The target is the Holliday junction branch migration complex subunit RuvA, from Alphaproteobacteria.

Target sequence: MIAQLSGRLVSADLTNLILDVQGVGYLIHATGRTLAQIGQPGDMVTLVTELLVREDSLTLYGFKDTAEQAAFRMLQTVQGVGAKAALSILTTLPADELSQAILAGDKAMVSRADGIGPKLAQRIINELAHKLPASLNTGPAPFDLASAGGLEGCG

Starting nanobody, numbered sequentially along the chain: QVQLQESGGGSVQAGGSLKLSCAASGRTSNIFFIGWFRQAPGQDREFVATILRAGITAYADSVKGRFTISRDNAKNTGYLQMNSLKPEDTAVYYCAAGRGPVTVRPSKSWYWGQGTQVTVSS

The predicted pose of the binder on its target:
């Protein structure tokens, strides 16, 4: 299920933004890349959202598109990678570059992210390389489950 | 000060349905989220579902596809439609609500109902 939130940008800093939705301010955590491209106060903004619930908190995360959200979820399947680490990784590597680094086994690329040491970077690569084909649905277009083309099809 | 009143609990056969309501009263102008948690005997309280004022929802994996949360912002009331109930859904269901647009800690900002019993017999 894809949840979205649209509203007027109130402010943004290095880790979060505030979106005014019908008079209610929503604090949304996002990647540094998304925050850098979010626009100016007063702009209308739409984000793909994910709400994470813990026993003592509700935290709203925002993404520029569903690919960024999917990467955020995929990263958190790795032991030792929580939401903060996943945002850090996606701040450094867009979702498509992250996927390519994982497929290439490029530990150095993954460890460029703040807070991601060599051991955790290797764990991310090892665990996600086995999941990546299932989560990517790599038919570039239309074939497969829904997947009818893509790189192997005639573009 | 916000008070929460649950209703709609009861007993039902497996495969049945119930609809829970959570009506908020008092200073309700900024109810940001309404949610449901449940606790079975001898278990920790667990998250079930929540809905934000803007309609964003989250569900526990164990209830996805079977439970639907909704809210009526004008009435400050949340609803939990529970379909395809199973014996493992038997628990006391607690409504929770909080105000403000930021992450808040339950000990300071969340309000809780007294709970309503849901019993699902096989």
């Amino acid at each position: 299920m894809i949840a979205q939130l649209s509203g007027r940008l109130v402010s943004a800093d290095l880790t979060n933004l505030i979106l005014d939705v019908q008079g209610v301010g929503y604090l949304i955590h996002a990647t540094g890349r998304t925050l850098a491209q979010i626009g100016q106060p007063g702009d209308m903004v739409t984000l793909v959202t994910e709400l994470l619930v813990r026993e003592d908190s509700l935290t709203l995360y925002g993404f520029k598109d569903t690919a960024e959200q999917a990467a955020f979820r995929m990263l958190q399947t790795v032991q030792g990678v929580g939401a903060k680490a996943a945002l850090s990784i996606l701040t450094t590597l867009p979702a498509d570059e992250l996927s390519q680094a994982i497929l290439a086994g490029d530990k150095a690329m993954v460890s460029r992210a703040d807070g991601i040491g060599p051991k955790l970077a290797q764990r991310i690569i090892n665990e996600l390389a086995h999941k990546l084909p299932a989560s990517l649905n790599t038919g570039p277009a239309p074939f497969d489950l829904a997947s009818a083309g893509g790189l192997e099809g005639c573009g | 000060q916000v008070q929460l009143q649950e209703s709609g609990g009861g007993s039902v056969q497996a495969g049945g349905s119930l609809k829970l309501s959570c009506a908020a009263s008092g200073r309700t102008s900024n109810i940001f989220f309404i949610g449901w948690f449940r606790q079975a005997p001898g278990q920790d309280r667990e998250f079930v579902a929540t809905i934000l004022r803007a309609g964003i929802t989250a569900y526990a994996d164990s209830v996805k596809g079977r439970f639907t949360i909704s809210r009526d912002n004008a009435k400050n009331t949340g609803y939990l439609q529970m379909n395809s109930l199973k014996p493992e859904d038997t628990a006391v269901y607690y409504c929770a609500a909080g105000r403000g647009p930021v992450t808040v800690r339950p000990s300071k900002s969340w309000y809780w109902g007294q709970g309503t019993q849901v019993t699902v017999s096989s």

All structures and binding changes here are a computer model's predictions, not measurements.

## Step 1: Position 32

Swapping the binder's phenylalanine 32 to methionine gave a design predicted to underperform the starting one. Phe32, in CDR1, had rested against the target's Val24 and Tyr26. The variant could not be placed reliably, but flexible methionine may have fitted this patch less well.

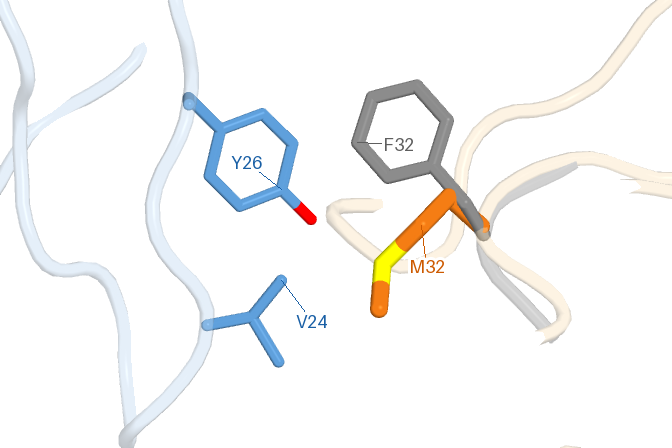
Phenylalanine 32 to methionine, overlaid on the earlier pose near target Val24 and Tyr26, with the old side chain gray, the new one orange and target residues blue. Dashes in these pictures mark polar contacts in a single prediction; the discussion ignores those that don't recur across predictions.

## Step 2: Position 103

Per the model, changing threonine 103 to aspartate probably left recognition of the target intact. In CDR3, Thr103 had only grazed the target's Ser57 and Leu58. Aspartate met target Leu27 and Thr59, hydrogen-bonded to His29 and paired backbones with Leu58. The cost of stripping water from its charge may have offset those gains, and threonine stayed.

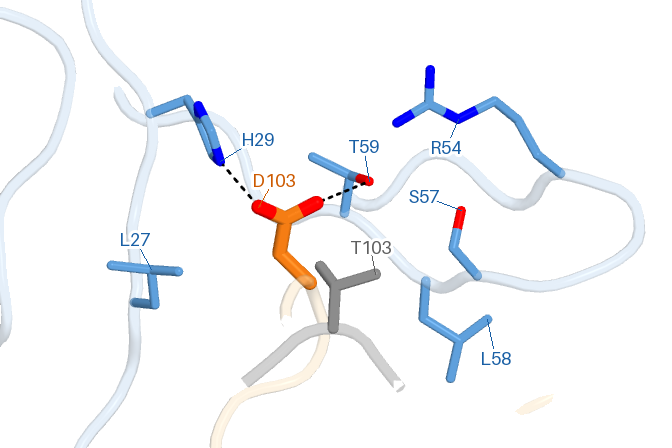
Threonine 103 to aspartate, with target Leu27, His29, Leu58 and Thr59.

## Step 3: Position 33

Set against the starting design, the phenylalanine 33 to leucine variant had inferior predicted binding. The CDR1 ring had leaned on the target's Leu58. Leucine may have been too small to replace it, though no trustworthy pose emerged to show this.

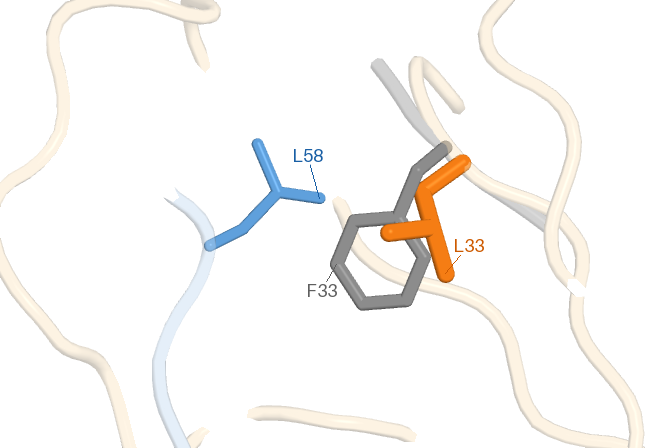
Phenylalanine 33 to leucine, beside target Leu58.

## Step 4: Positions 105 and 106

Swapping arginine 105 to glutamine and proline 106 to aspartate tightened the binder's predicted hold, making this the best design so far. In CDR3, Arg105 had brushed the target's Asp56, and Pro106 had sat against it. Both replacements touched it only lightly, with Gln105 also skimming target Ser57 and Leu58. These contacts do not explain the gain, and neither swap can be credited alone.

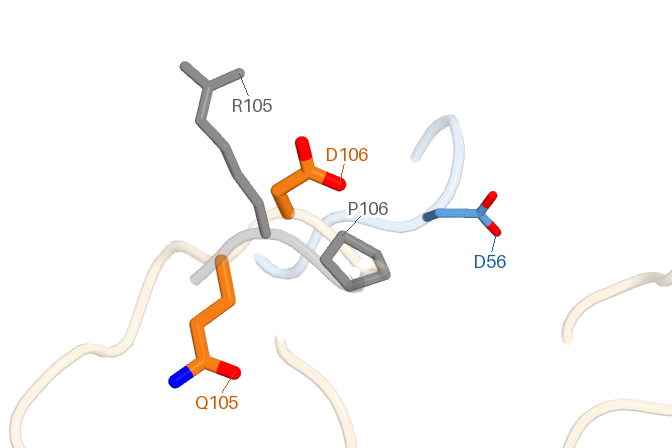
Arginine 105 to glutamine and proline 106 to aspartate near target Asp56, with the old binder overlaid on the new pose.

## Step 5: Position 107

With serine 107 changed to leucine, binding was expected to decrease relative to the best design so far. Ser107, in CDR3, had nestled against the target's Asp56, sharing a backbone hydrogen bond. The variant's pose was uncertain, but a greasy side chain plausibly suited that acidic loop poorly.

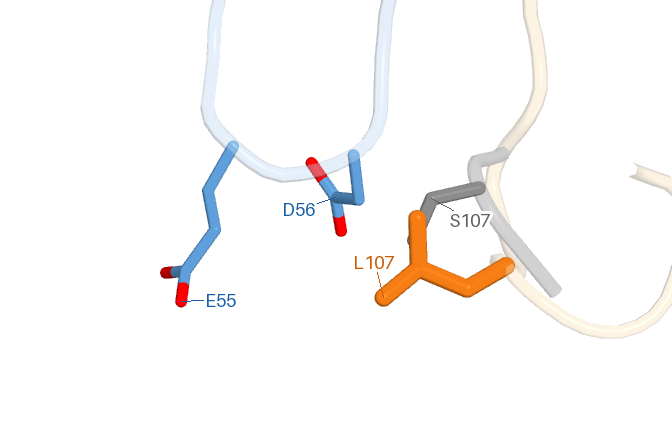
Serine 107 to leucine, near target Glu55 and Asp56.

## Step 6: Position 53

The binder with arginine 53 swapped to tryptophan was predicted to underperform the best design so far. Both side chains lay against the target's Val24 from CDR2, so the large ring found no new partner. Elsewhere, binder Gln105 gained a hydrogen bond to target His29, while binder Thr103 left target Leu27.

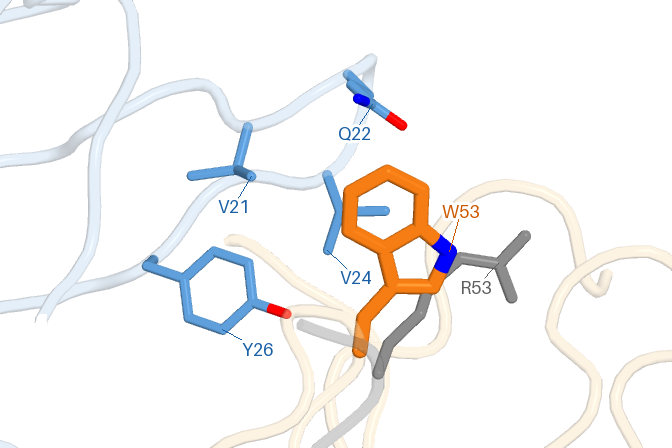
Arginine 53 to tryptophan, near target Val24 and Tyr26.

## Step 7: Position 56

According to the model, changing isoleucine 56 to glycine probably impaired recognition. This CDR2 isoleucine had tucked against the target's Leu5 and Leu60, whereas glycine barely reached target Ile2. The pose shifted: binder Leu52 and Ala54 stopped resting on target Leu51 and Tyr26, respectively, and binder Asp44 approached the like-charged target Glu55. Isoleucine seems to have been a hydrophobic anchor.

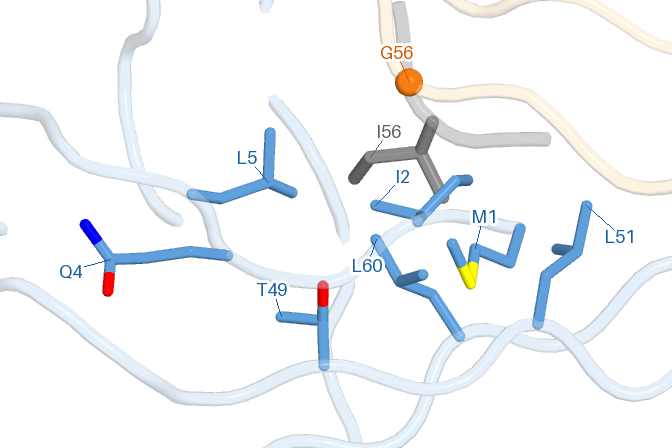
Isoleucine 56 to glycine, with target Ile2, Leu5, Leu51 and Leu60.

## Step 8: Position 53

The arginine 53 to serine variant showed superior predicted binding and became the best design so far. Serine traded arginine's contact with target Val24 for hydrogen bonds to target Tyr26, one involving backbone. Binder Asn30 also settled against target Val24 and bonded to the Gly25 backbone, although binder Thr103 lost target Leu27. A small polar residue probably let the loops sit closer.

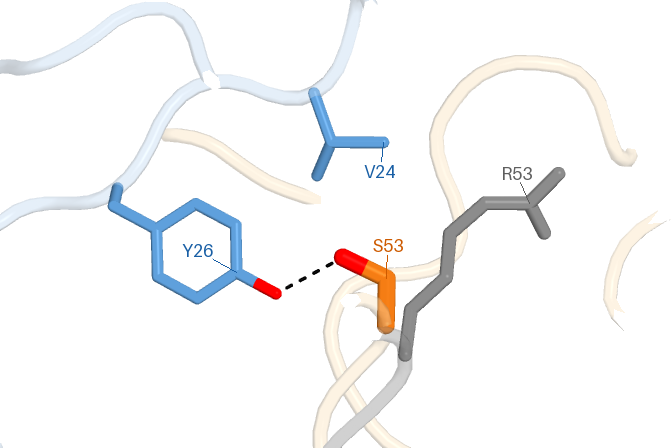
Arginine 53 to serine, beside target Val24 and Tyr26.

## Step 9: Positions 101 and 107

Swapping proline 101 to tyrosine and serine 107 to lysine left the modelled hold tighter, and both CDR3 swaps were kept. Tyr101 retained proline's contacts with target Ile18 and Gly25 and added a backbone hydrogen bond to Gly25, possibly using the amide hydrogen that proline lacks. Lys107 preserved serine's contacts with target Asp56 and added a salt bridge. Binder Asn30 slipped off target Val24. Either swap, or both, could explain the gain.

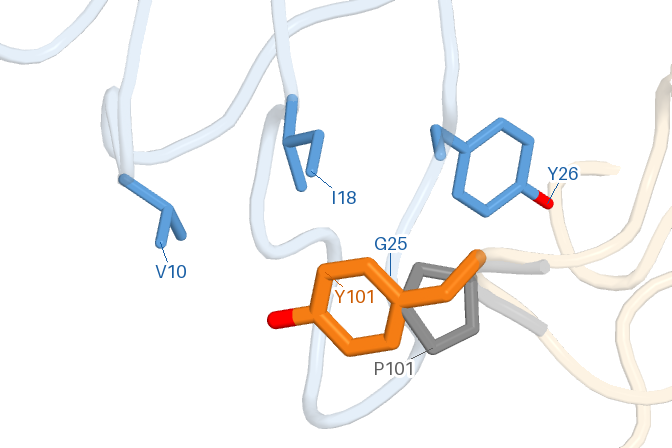
Proline 101 to tyrosine, with target Val10, Ile18, Gly25 and Tyr26.

## Step 10: Position 53

Once serine 53 was changed to tryptophan, binding was expected to fall far below that of the best design so far. The model found no dependable pose. Tryptophan removed the small hydroxyl beside target Tyr26 and probably crowded that close approach.

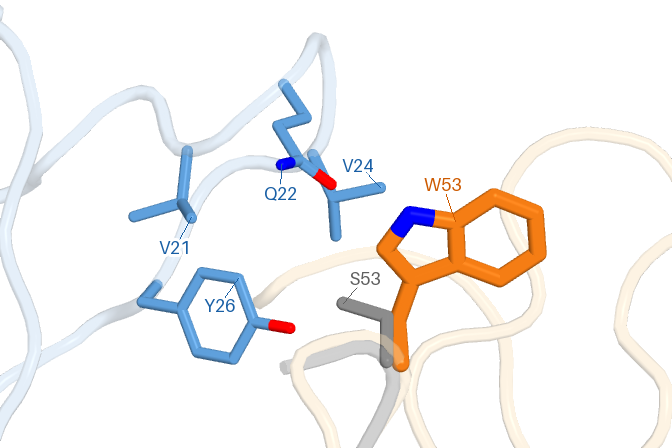
Serine 53 to tryptophan, near target Val21, Gln22, Val24 and Tyr26.

## Step 11: Positions 30 and 53

The binder with asparagine 30 swapped to leucine and serine 53 to tyrosine was predicted to underperform the best design so far by a wide margin. Asn30, in CDR1, had bonded to the target's Gly25 backbone, and Ser53 to target Tyr26. Leucine's side chain cannot hydrogen-bond and tyrosine is bulky, but with paired swaps and no reliable pose, the cause remained open.

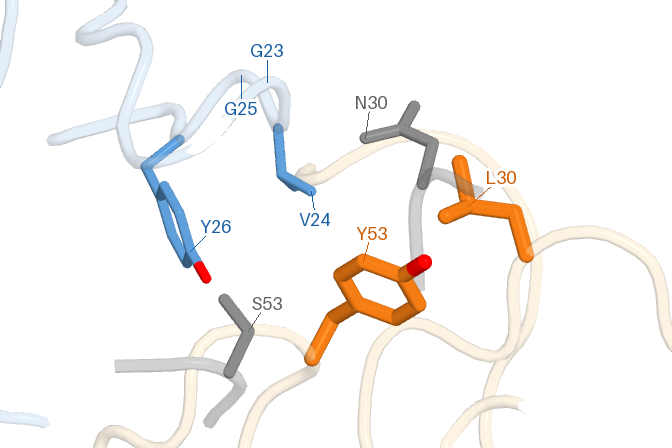
Asparagine 30 to leucine and serine 53 to tyrosine, along target Gly23 to Tyr26.

## Step 12: Positions 50 and 106

Per the model, changing threonine 50 to leucine and aspartate 106 to threonine probably impaired recognition severely. Thr50, in CDR2, had skimmed target Leu51, Val53 and Leu58, while leucine pressed on Leu58. Binder residue 106 still only grazed target Asp56. The binder lost Tyr101's backbone bond and Lys107's salt bridge, suggesting that one or both swaps had unsettled CDR3.

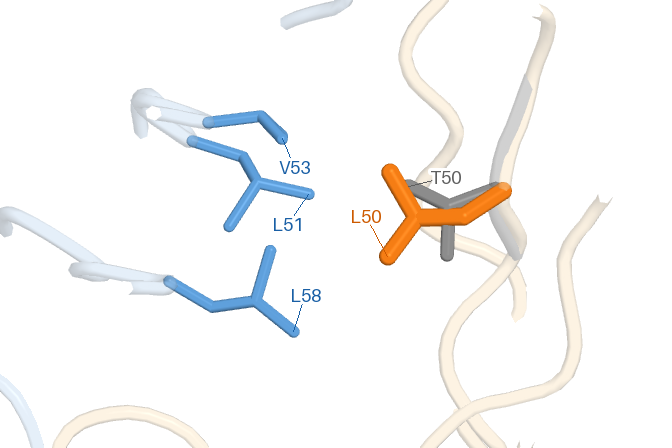
Threonine 50 to leucine near target Leu51, Val53 and Leu58, with the old binder overlaid on the new pose.

## Step 13: Position 54

Against the best design so far, the alanine 54 to asparagine variant had inferior predicted binding. Asparagine kept this CDR2 residue's packing and backbone bond with target Tyr26, and added another hydrogen bond there. However, binder Lys107 lost its salt bridge to target Asp56, which may have outweighed the local gain.

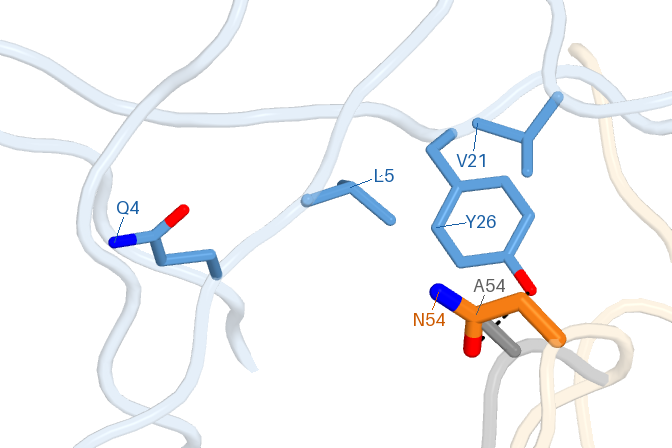
Asparagine replacing alanine 54, near target Gln4, Leu5, Val21 and Tyr26.

## Step 14: Positions 56 and 101

Swapping isoleucine 56 to valine and tyrosine 101 to leucine left the predicted hold much looser. Valine kept target Leu5 but exchanged Leu51 for Ala3. Leu101 kept the backbone bond and packing with target Gly25 but lost Ile18, and the binder's Lys107 salt bridge disappeared. Both smaller side chains may have covered less hydrophobic surface, though their effects could not be separated.

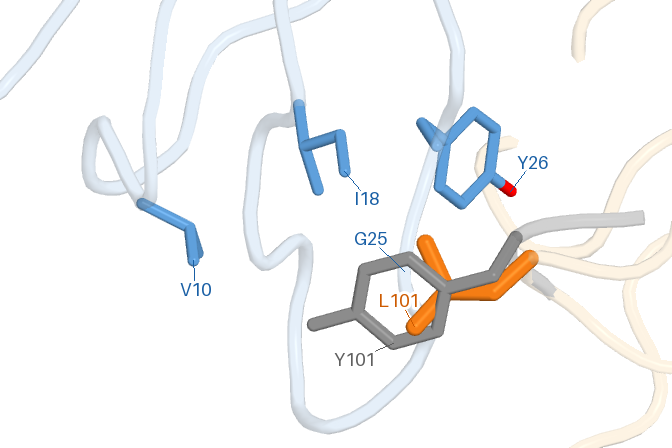
Tyrosine 101 to leucine, with target Val10, Ile18, Gly25 and Tyr26.

## Step 15: Position 103

With threonine 103 changed to valine, binding was expected to drop sharply from the best design so far. Threonine had lightly touched target Leu27 and Leu58. Valine sat more firmly on Leu27, but the binder's Lys107 salt bridge was lost. Since valine resembles threonine in shape and aspartate had been tolerated, polarity probably mattered here.

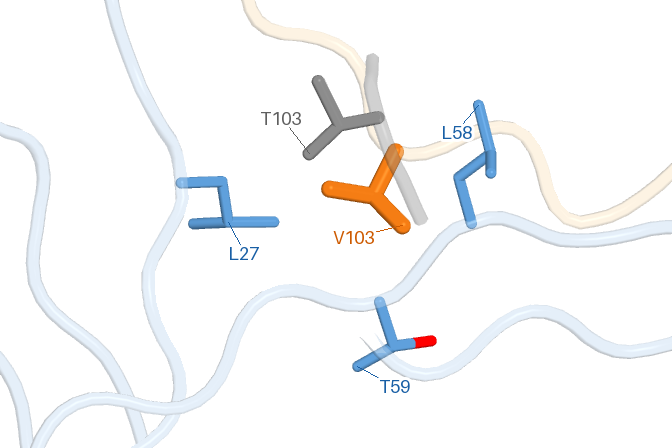
Threonine 103 to valine, near target Leu27, Leu58 and Thr59.

## Step 16: Position 32

The binder with phenylalanine 32 swapped to leucine was predicted to outbind the best design so far, and replaced it. Leucine met the same target residues, Val24 and Tyr26, while binder Ala54 stopped packing against Tyr26. The contacts leave the gain unexplained. Compact, branched leucine may have fitted better than either the ring or the flexible methionine, which was tried in an earlier design.

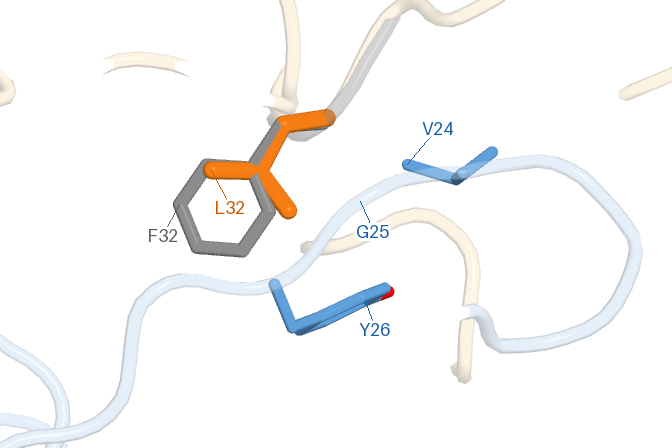
Phenylalanine 32 to leucine, beside target Val24, Gly25 and Tyr26.

## Step 17: Position 50

In the model, changing threonine 50 to tryptophan probably did major harm to recognition. Tryptophan turned light touches on target Leu51, Val53 and Leu58 into full contacts, and binder Ser53 reached target Val24. Added contact does not account for the loss, but the large ring may have strained a tight space.

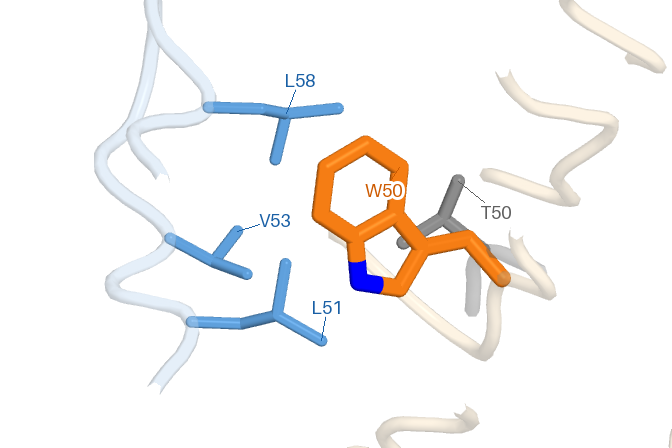
Threonine 50 to tryptophan, with target Leu51, Val53 and Leu58.

## Step 18: Positions 32 and 53

The variant with leucine 32 to phenylalanine and serine 53 to phenylalanine had far inferior predicted binding to the best design so far. Residue 32 kept its partners, but Phe53 exchanged the bonds to target Tyr26 for contact with Val24. Binder Thr103 gained target Leu27, while binder Asn30, Tyr101 and Gln105 lost hydrogen bonds to target Gly25, Asp20 and Leu58, respectively. Undoing step 16 probably cost something, and bulk at 53 likely added to it.

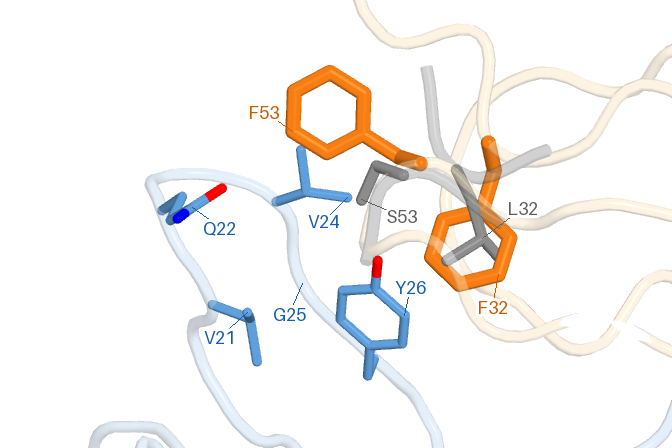
Leucine 32 and serine 53 both changed to phenylalanine, near target Val24, Gly25 and Tyr26.

## What this target wants

The best design overall came from step 16, with a confidently modelled interface and far better predicted binding than the start. It carried Leu32, Ser53, Tyr101, Gln105, Asp106 and Lys107.

Final sequence: QVQLQESGGGSVQAGGSLKLSCAASGRTSNILFIGWFRQAPGQDREFVATILSAGITAYADSVKGRFTISRDNAKNTGYLQMNSLKPEDTAVYYCAAGRGYVTVQDKKSWYWGQGTQVTVSS

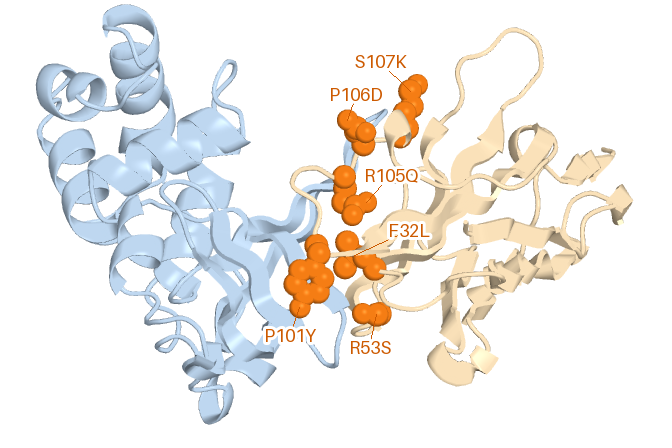
The final complex, with the target pale blue, the binder pale orange and the changed side chains as orange spheres.

Along target Val24 to Tyr26, the predictions favored a close fit: a compact hydrophobic leucine at binder position 32, a small polar serine at 53 and alanine at 54. Binder Asn30 and Tyr101 bonded to the target's Gly25 backbone, and Tyr101 also covered target Val10 and Ile18 and bonded to Asp20.

On the target's hydrophobic strands, the predictions favored keeping binder Phe33 against Leu58 and binder Ile56 against Leu5 and Leu51. The binder's Phe47, Leu52, Ala58 and Trp110 also contributed packing but were never varied. Binder Gln105 and Lys107 paired backbones with target Leu58 and Asp56, though each arrived with another swap, and the lysine's salt bridge was absent from the final model.

The predictions argued against bulky rings at binder positions 50 and 53, against shrinking 33 or 56, and against greasy side chains at 103 or 107. Extra local contact often failed to help, especially when bonds elsewhere in the interface were lost.